Side chains at a nanobody interface with a bacterial YlbF family regulator

The surface that the nanobody covered on this bacterial YlbF family regulator was built from helices. It combined a polar stretch rich in acids and amides, a hydrophobic patch with an arginine beside it, and a further stretch where nonpolar side chains lay next to a glutamate. All structures and outcomes described here came from computation, and none was measured in an experiment.

Target sequence: MDVIELTRELGKAIQQDDRYIAYNLAKQVNDNDEELQKQIDRFSQLRGELGSAMSAEEPDKDKIGELDKEIKDLYQKIMKNQNMVVFQGAQQALESLISNVQQIISLCANGEDPDTCQPSTGGCSGSCSTCGGCS

Starting nanobody sequence: EVQLVESGGGVVQPGGSLRLSCAASGFTPSMYFMYWYRQAAGIERELIASIRSNGRTNYVDSVKGRFTISRDNSENTMYLQMNSLRAEDTGLYYCAAARNIGLSDDDDYWGQGTLVTVSS

Modelled complex:
């Protein structure tokens, strides 16, 4: 049994997983929400304008305050958009799957039992002396 | 473990070019919004370029036409091609990744930064 062939079968299983399918569907819906995409473009532009205004030799405090308020207001609109909410949830679910897969592979490569090793639930509990890469 | 590591910084003359790289590990960068920030001495970091998970890009006016953000075919490395560099481009350049448009550091990953110095 070839390890690389098994890894390719794992890749196929990931692409057939409901979390992968839901992520790509949610991303498609998100990308096709014209109002949302325009809001994100505007948000990015405003962040750039804020940075430029703060870097000016004589910063205009009123302009900076207006930009900051507009950025915060627009952020709230974007984050309340249902297509964005669904996209974020789907992204987190798929990412959790991939993280678990990667952790099991890493644990096995370090000599843990493939049948019983368990991925951690999203991070170190604060006891990092033995886990190595914990931050 | 999630890591972002910048490289490609250095000293360059005005009008010159540099290509910065941001190598990502421990996550799937193509699922993320990726950003370049720069920080000159004594001031706050400034967002200068972004590339969204759908490939759309944005640039601040001071770098439009001179800088280009991109991802390579592996999707684990983001680049910033910097052309026509000016003295005011000097600073520490950070890459960052966020699941979303991100105003909060809770969901953001940051690199350590790479120094770019534009001087004759």
């Amino acid at each position: 049994m070839d390890v690389i062939e098994l890894t390719r079968e794992l890749g196929k299983a990931i692409q057939q997983d409901d979390r992968y399918i839901a992520y790509n569907l949610a991303k498609q819906v998100n990308d096709n929400d014209e109002e949302l995409q325009k809001q994100i473009d505007r948000f990015s532009q405003l962040r750039g304008e804020l940075g430029s205004a703060m870097s000016a030799e004589e910063p205009d405090k009123d302009k900076i305050g207006e930009l900051d308020k507009e950025i915060k207001d627009l952020y709230q609109k974007i984050m309340k958009n249902q297509n964005m909410v669904v996209f974020q949830g789907a992204q987190q679910a798929l990412e959790s799957l991939i993280s678990n897969v990667q952790q099991i592979i890493s644990l096995c490569a370090n000599g843990e039992d493939p049948d019983t090793c368990q991925p951690s639930t999203g991070g170190c509990s604060g006891s990092c002396s033995t886990c190595g890469g914990c931050s | 473990e999630v890591q972002l590591v910048e490289s490609g910084g250095g000293v360059v003359q005005p009008g010159g070019s540099l290509r910065l790289s941001c190598a990502a590990s421990g996550f799937t960068p193509s699922m993320y919004f990726m950003y370049w920030y720069r920080q000159a001495a004594g001031i706050e970091r400034e967002l200068i370029a972004s590339i969204r998970s759908n490939g759309r890009t944005n640039y601040v006016d001071s770098v439009k036409g001179r800088f280009t953000i991109s991802r390579d075919n592996s999707e684990n490395t983001m680049y910033l091609q910097m052309n026509s560099l000016r003295a005011e481009d000097t600073g520490l350049y950070y890459c960052a990744a966020a699941r979303n448009i991100g105003l909060s550091d809770d969901d953001d990953y940051w690199g350590q930064g790479t120094l770019v110095t534009v001087s004759s």

Numbering runs sequentially along each chain and follows no antibody scheme. At the start, the binder's CDR1 loop lay against target Y23, Q91, L94 and E95. CDR2 faced the polar stretch around target D31, Q37 and D41, and CDR3 reached the hydrophobic patch around target F43 and Y75. Each trial made one substitution in the running best, initially the starting design, and was compared with it.

Trial 1 made R52N in CDR2 and scored about level with the running best. The arginine had formed a hydrogen bond with target Q37, rested against I40 and made a salt bridge with D41, whereas the shorter asparagine only grazed I40 and D41. The contacts did not explain why this loss cost so little. R52 was retained.

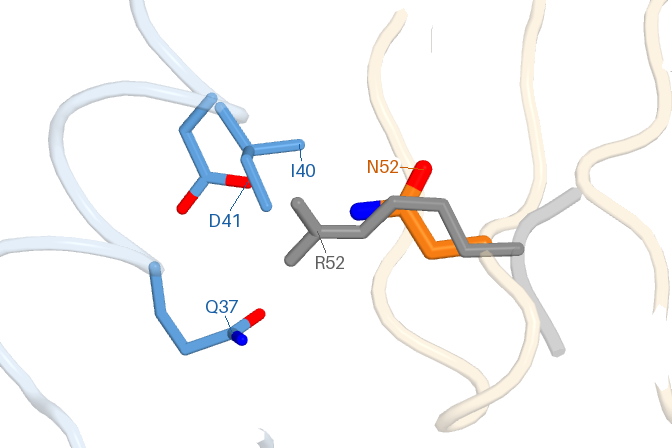
R52N is shown with the old side chain in gray, the new one in orange, and target Q37, I40 and D41 in blue. Only one of the repeated predictions is pictured each time, with dashes for its possible hydrogen bonds; only those that persist from model to model count as bonds in the text.

In trial 2, Y35Q in CDR1 left computed binding essentially unchanged and was not kept. Both side chains made only glancing contact with target R47. Elsewhere, binder I43 gained contact with target S55, while the backbone of binder I101 lost its hydrogen bond to R47, changes that may have offset each other.

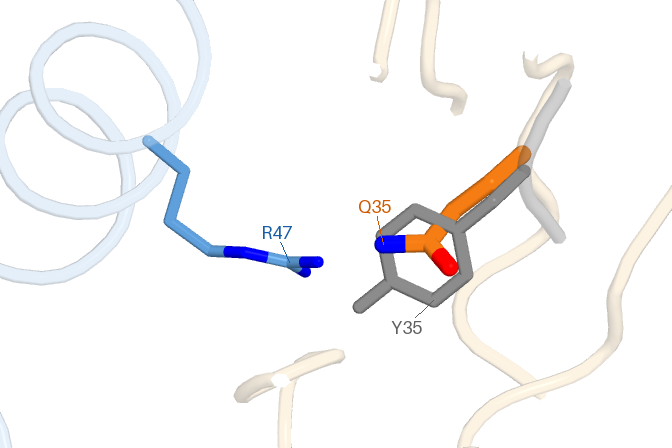
Y35Q is shown beside target R47.

Trial 3, L103Y in CDR3, came out about even in the prediction. Leucine already lay against target F43 and Y75, and tyrosine extended that contact to I71 and K72. Covering more of the patch brought no evident advantage, so leucine stayed.

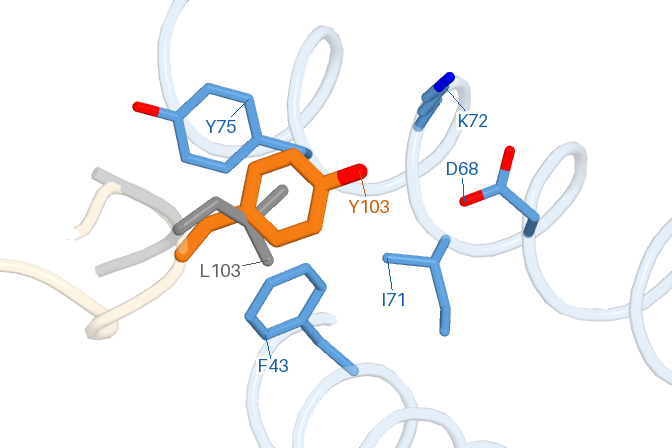
L103Y is shown with target F43, D68, I71, K72 and Y75.

With N58E in CDR2, trial 4 scored below the running best and was discarded. Asparagine had touched target S44 and formed a hydrogen bond with Q45. Glutamate kept the S44 contact but lost the hydrogen bond and brought a negative charge close to target D41. Repulsion between the carboxylates probably added to the cost of the missing bond.

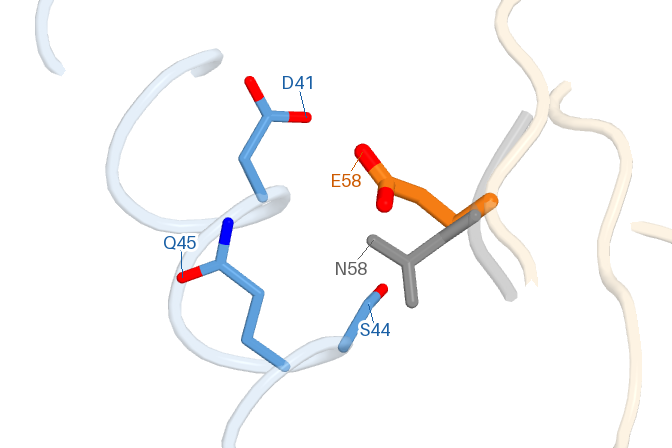
N58E is shown with target D41, S44 and Q45.

Trial 5 introduced R56N in CDR2, and computed binding went down. The arginine's salt bridge with target D41 gave way to marginal contact with Q37 and D41, and nearby binder N54 lost its hydrogen bond to target D31. A short, neutral amide apparently could not replace a long, positive side chain over this acidic surface.

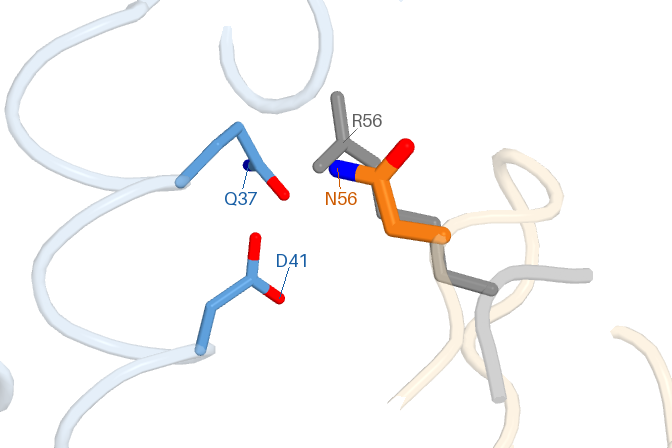
R56N is shown with target Q37 and D41.

R56S, in trial 6, came out behind in the prediction. Serine also gave up the salt bridge to target D41 and found no lasting partner of its own. That both neutral replacements fell short suggested that polarity alone was insufficient here, and that arginine's charge or reach mattered. R56 remained.

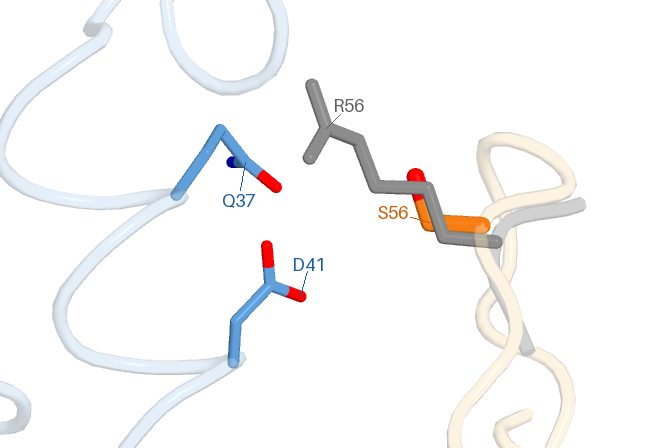
R56S is shown with target Q37 and D41.

Trial 7 made R52D and scored far below the running best. Aspartate held none of the arginine's contacts with target Q37, I40 and D41. Binder R56 also lost its salt bridge to D41, and binder N54 its packing against target D31. New contacts from binder Y35, E46 and N54 to target R47, S55 and K27, respectively, did not compensate. Since neutral asparagine had been tolerated at position 52, the likely problem was a negative charge facing an acidic surface. The starting design remained the running best.

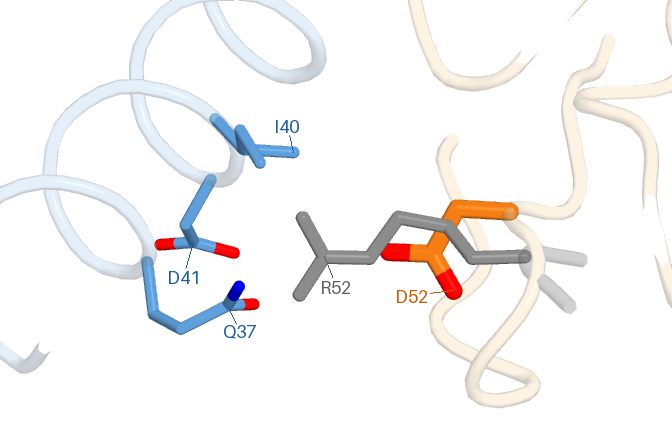
R52D is shown with target Q37, I40 and D41.

In trial 8, S53Y in CDR2 came out ahead in the prediction. Serine had scarcely reached target K27 and F87. Tyrosine lay against K27, N30 and F87 and formed hydrogen bonds with N30 and Q37, so it plausibly helped by filling unused space with a ring while anchoring its hydroxyl among target amides. Binder R56 meanwhile exchanged its salt bridge with target D41 for a hydrogen bond to the backbone of D31. S53Y was carried forward.

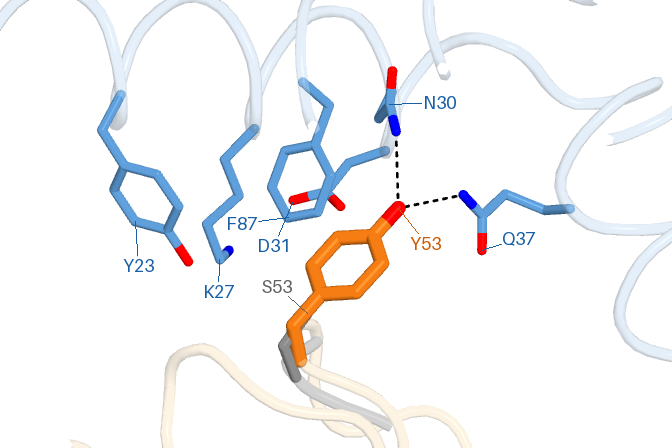
S53Y is shown with target Y23, K27, N30, D31, Q37 and F87.

Trial 9 placed G102V in CDR3, and computed binding held about steady. Glycine had made a backbone hydrogen bond to target R47, whereas valine instead leaned against F43 and Y75. Binder F33 gained contact with target I40, but binder Y53 lost contact with target K27, and binder R56 lost its bond to the target D31 backbone. Gains and losses seemed to balance, and glycine stayed.

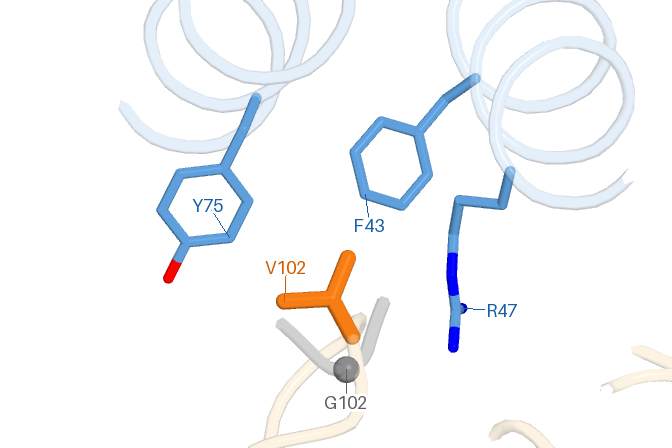
G102V is shown with target F43, R47 and Y75.

D105E in CDR3, trial 10, scored much the same as the running best and was not adopted. Neither aspartate nor glutamate engaged the target consistently, so lengthening the side chain while keeping its charge changed little.

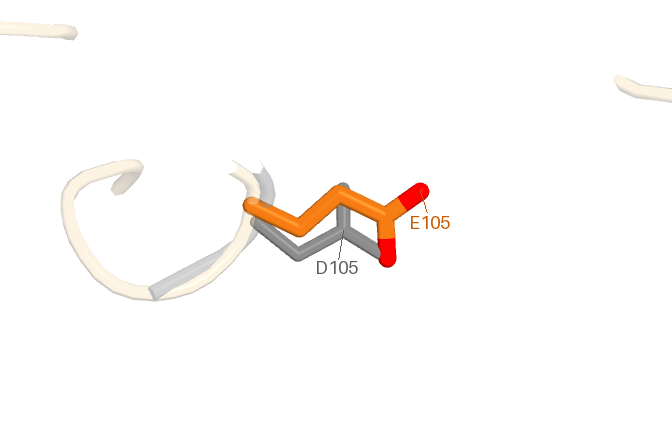
D105E is shown with no target residue close enough to be drawn.

Trial 11 made D108Y in CDR3, and computed binding went up. Aspartate had lacked a stable partner on the target, while tyrosine formed a hydrogen bond with R47. Binder F33 and N100 gained contact with target I40 and M84, respectively, as the binder's framework residues L47 and V60 lost contact with target R47 and G48. The benefit could have come from the new bond, from the removal of a charge, or from a small shift in how the binder sat. D108Y joined S53Y in the running best.

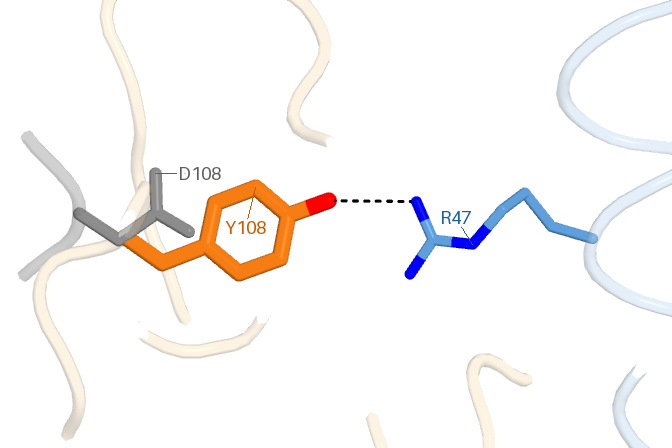
D108Y is shown beside target R47.

In trial 12, R56D came out far behind in the prediction and was rejected. By then the arginine formed a salt bridge with target E34, bonded to the backbone of D31 and lay along Q37. With aspartate, the binder could not be placed reliably on the target, so no new contacts could be interpreted. Repulsion from the acidic stretch was a reasonable inference, consistent with the smaller penalties for neutral residues at this position.

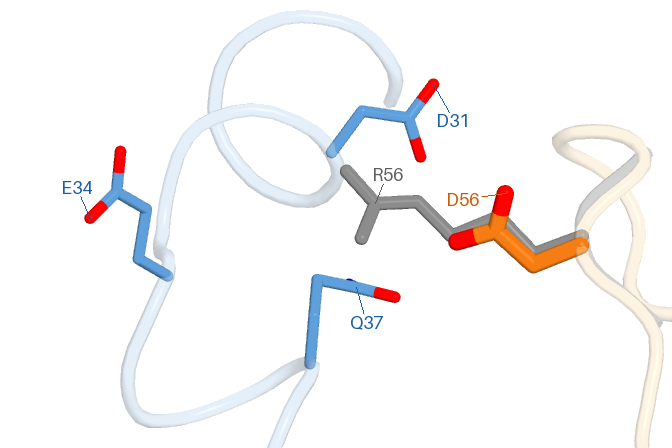
R56D is shown with target D31, E34 and Q37.

Trial 13 made G102V again, now alongside D108Y, and scored above the running best. This time valine preserved the backbone hydrogen bond to target R47. Binder I101 gained contact with target M79, and binder D105 formed a salt bridge with R47, although binder Y108 lost its bond to R47 and binder R56 its bond to the target D31 backbone. Valine restricts a backbone much more than glycine does and may have settled the loop in a way that served its neighbours. It was carried forward. The contrast with trial 9 showed that a substitution's predicted effect could depend on the rest of the loop.

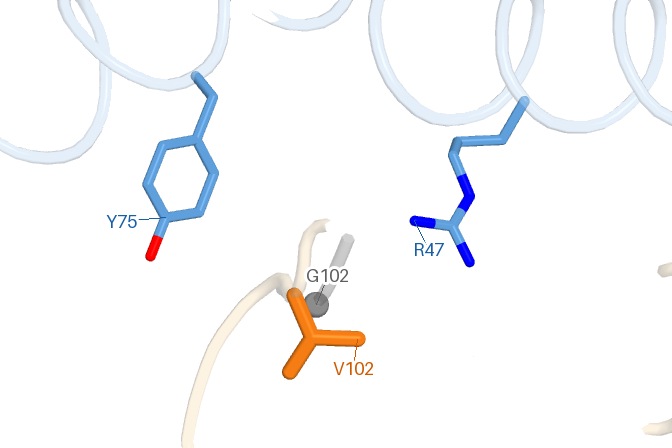
G102V is shown with target R47 and Y75.

With D106G in CDR3, trial 14 produced no clear change in computed binding, and aspartate was retained. Neither residue had a persistent contact with the target. Binder R99 lost a backbone hydrogen bond to target Q91, at no evident cost.

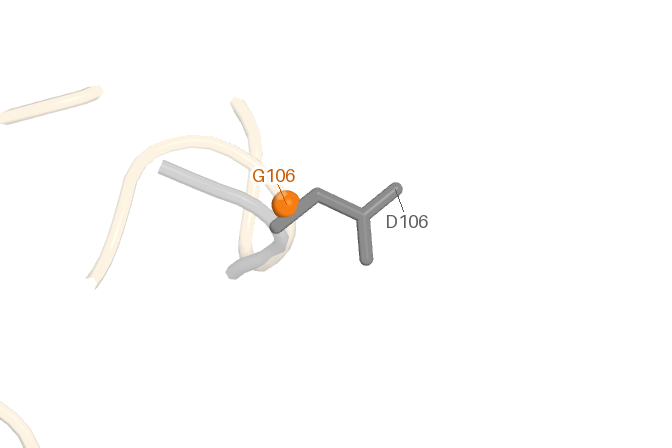
D106G is shown with no target residue near enough to be drawn.

Trial 15, Y53F in CDR2, scored below the running best. Phenylalanine kept a ring against target F87 and touched K27, but the hydrogen bonds to N30 and Q37 disappeared, along with the packing against N30. A restored salt bridge from binder R56 to target D41 did not make up the difference. Because the two side chains differ only by a hydroxyl, this comparison suggested that tyrosine's polar tip contributed beyond the bulk of its ring. Y53 stayed.

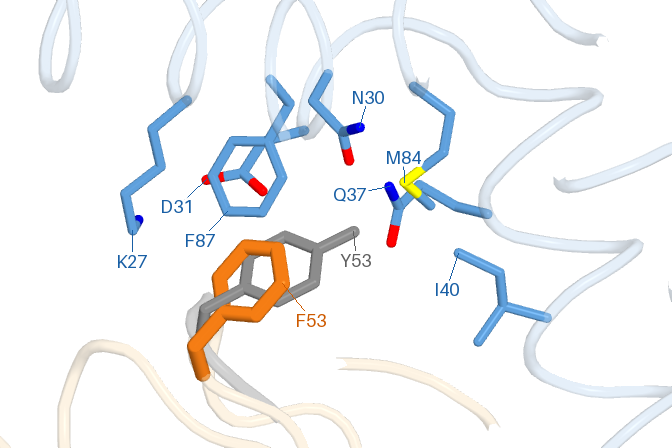
Y53F is shown with nearby target residues including K27, N30, Q37 and F87.

In trial 16, Y109R in CDR3 came out roughly level in the prediction and was not kept. Neither tyrosine nor arginine held on to the target, so the added positive charge apparently had no partner.

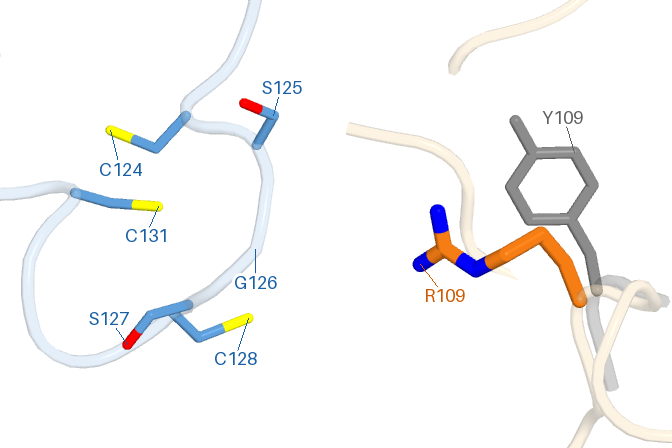
Y109R is shown with target C124, S125, G126, S127, C128 and C131.

Trial 17 made Y109L and scored about the same as the running best. Leucine, like tyrosine, made no sustained contact with the target, and binder M31 lost contact with target E95 without a clear penalty. Position 109 seemed indifferent to the chemistries tried, and tyrosine remained.

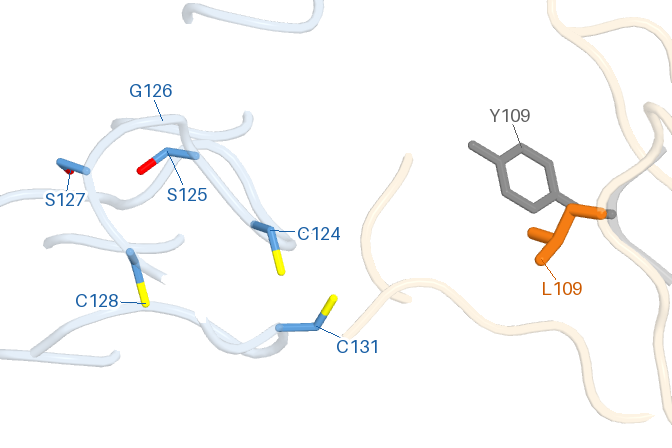
Y109L is shown with target C124, S125, G126, S127, C128 and C131.

The overall best was the design from trial 13, which carried S53Y, G102V and D108Y. It scored far above the starting design, and its interface was predicted with confidence.

Final nanobody sequence: EVQLVESGGGVVQPGGSLRLSCAASGFTPSMYFMYWYRQAAGIERELIASIRYNGRTNYVDSVKGRFTISRDNSENTMYLQMNSLRAEDTGLYYCAAARNIVLSDDDYYWGQGTLVTVSS

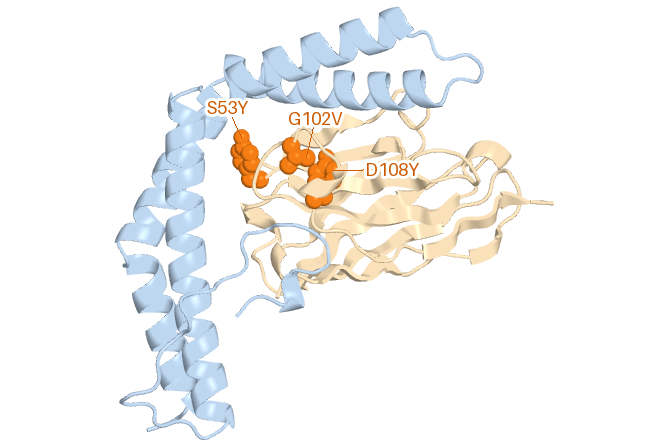
The whole final complex is shown with the target in pale blue, the binder in pale orange, and the side chains changed by S53Y, G102V and D108Y as orange spheres.

Over the target's acidic stretch, the predictions favored a CDR2 that offered hydrogen bonds and positive charge. Binder position 53 did best with tyrosine, its ring against target F87 and its hydroxyl available to N30 and Q37. Position 56 did best with arginine, which could reach target E34 or D41, while position 52 accepted arginine or asparagine. Binder N54 and N58 supplied further hydrogen bonds.

In CDR3, the favored design set hydrophobic I101 and L103 against the patch around target F43 and Y75, with no advantage from tyrosine at 103. It engaged target R47 through the loop backbone and binder D105. Tyrosine was favored over aspartate at 108, and valine at 102 helped once that tyrosine was present. Binder M31, Y32 and R99 covered the region around target Q91 and E95, though they, like N54, N100 and I101, were never varied. The substitutions tried at 35, 105, 106 and 109 made little difference. The predictions argued against removing the hydroxyl of binder Y53, against short neutral residues at 56, and against acidic side chains at 58 and, most strongly, at 52 and 56.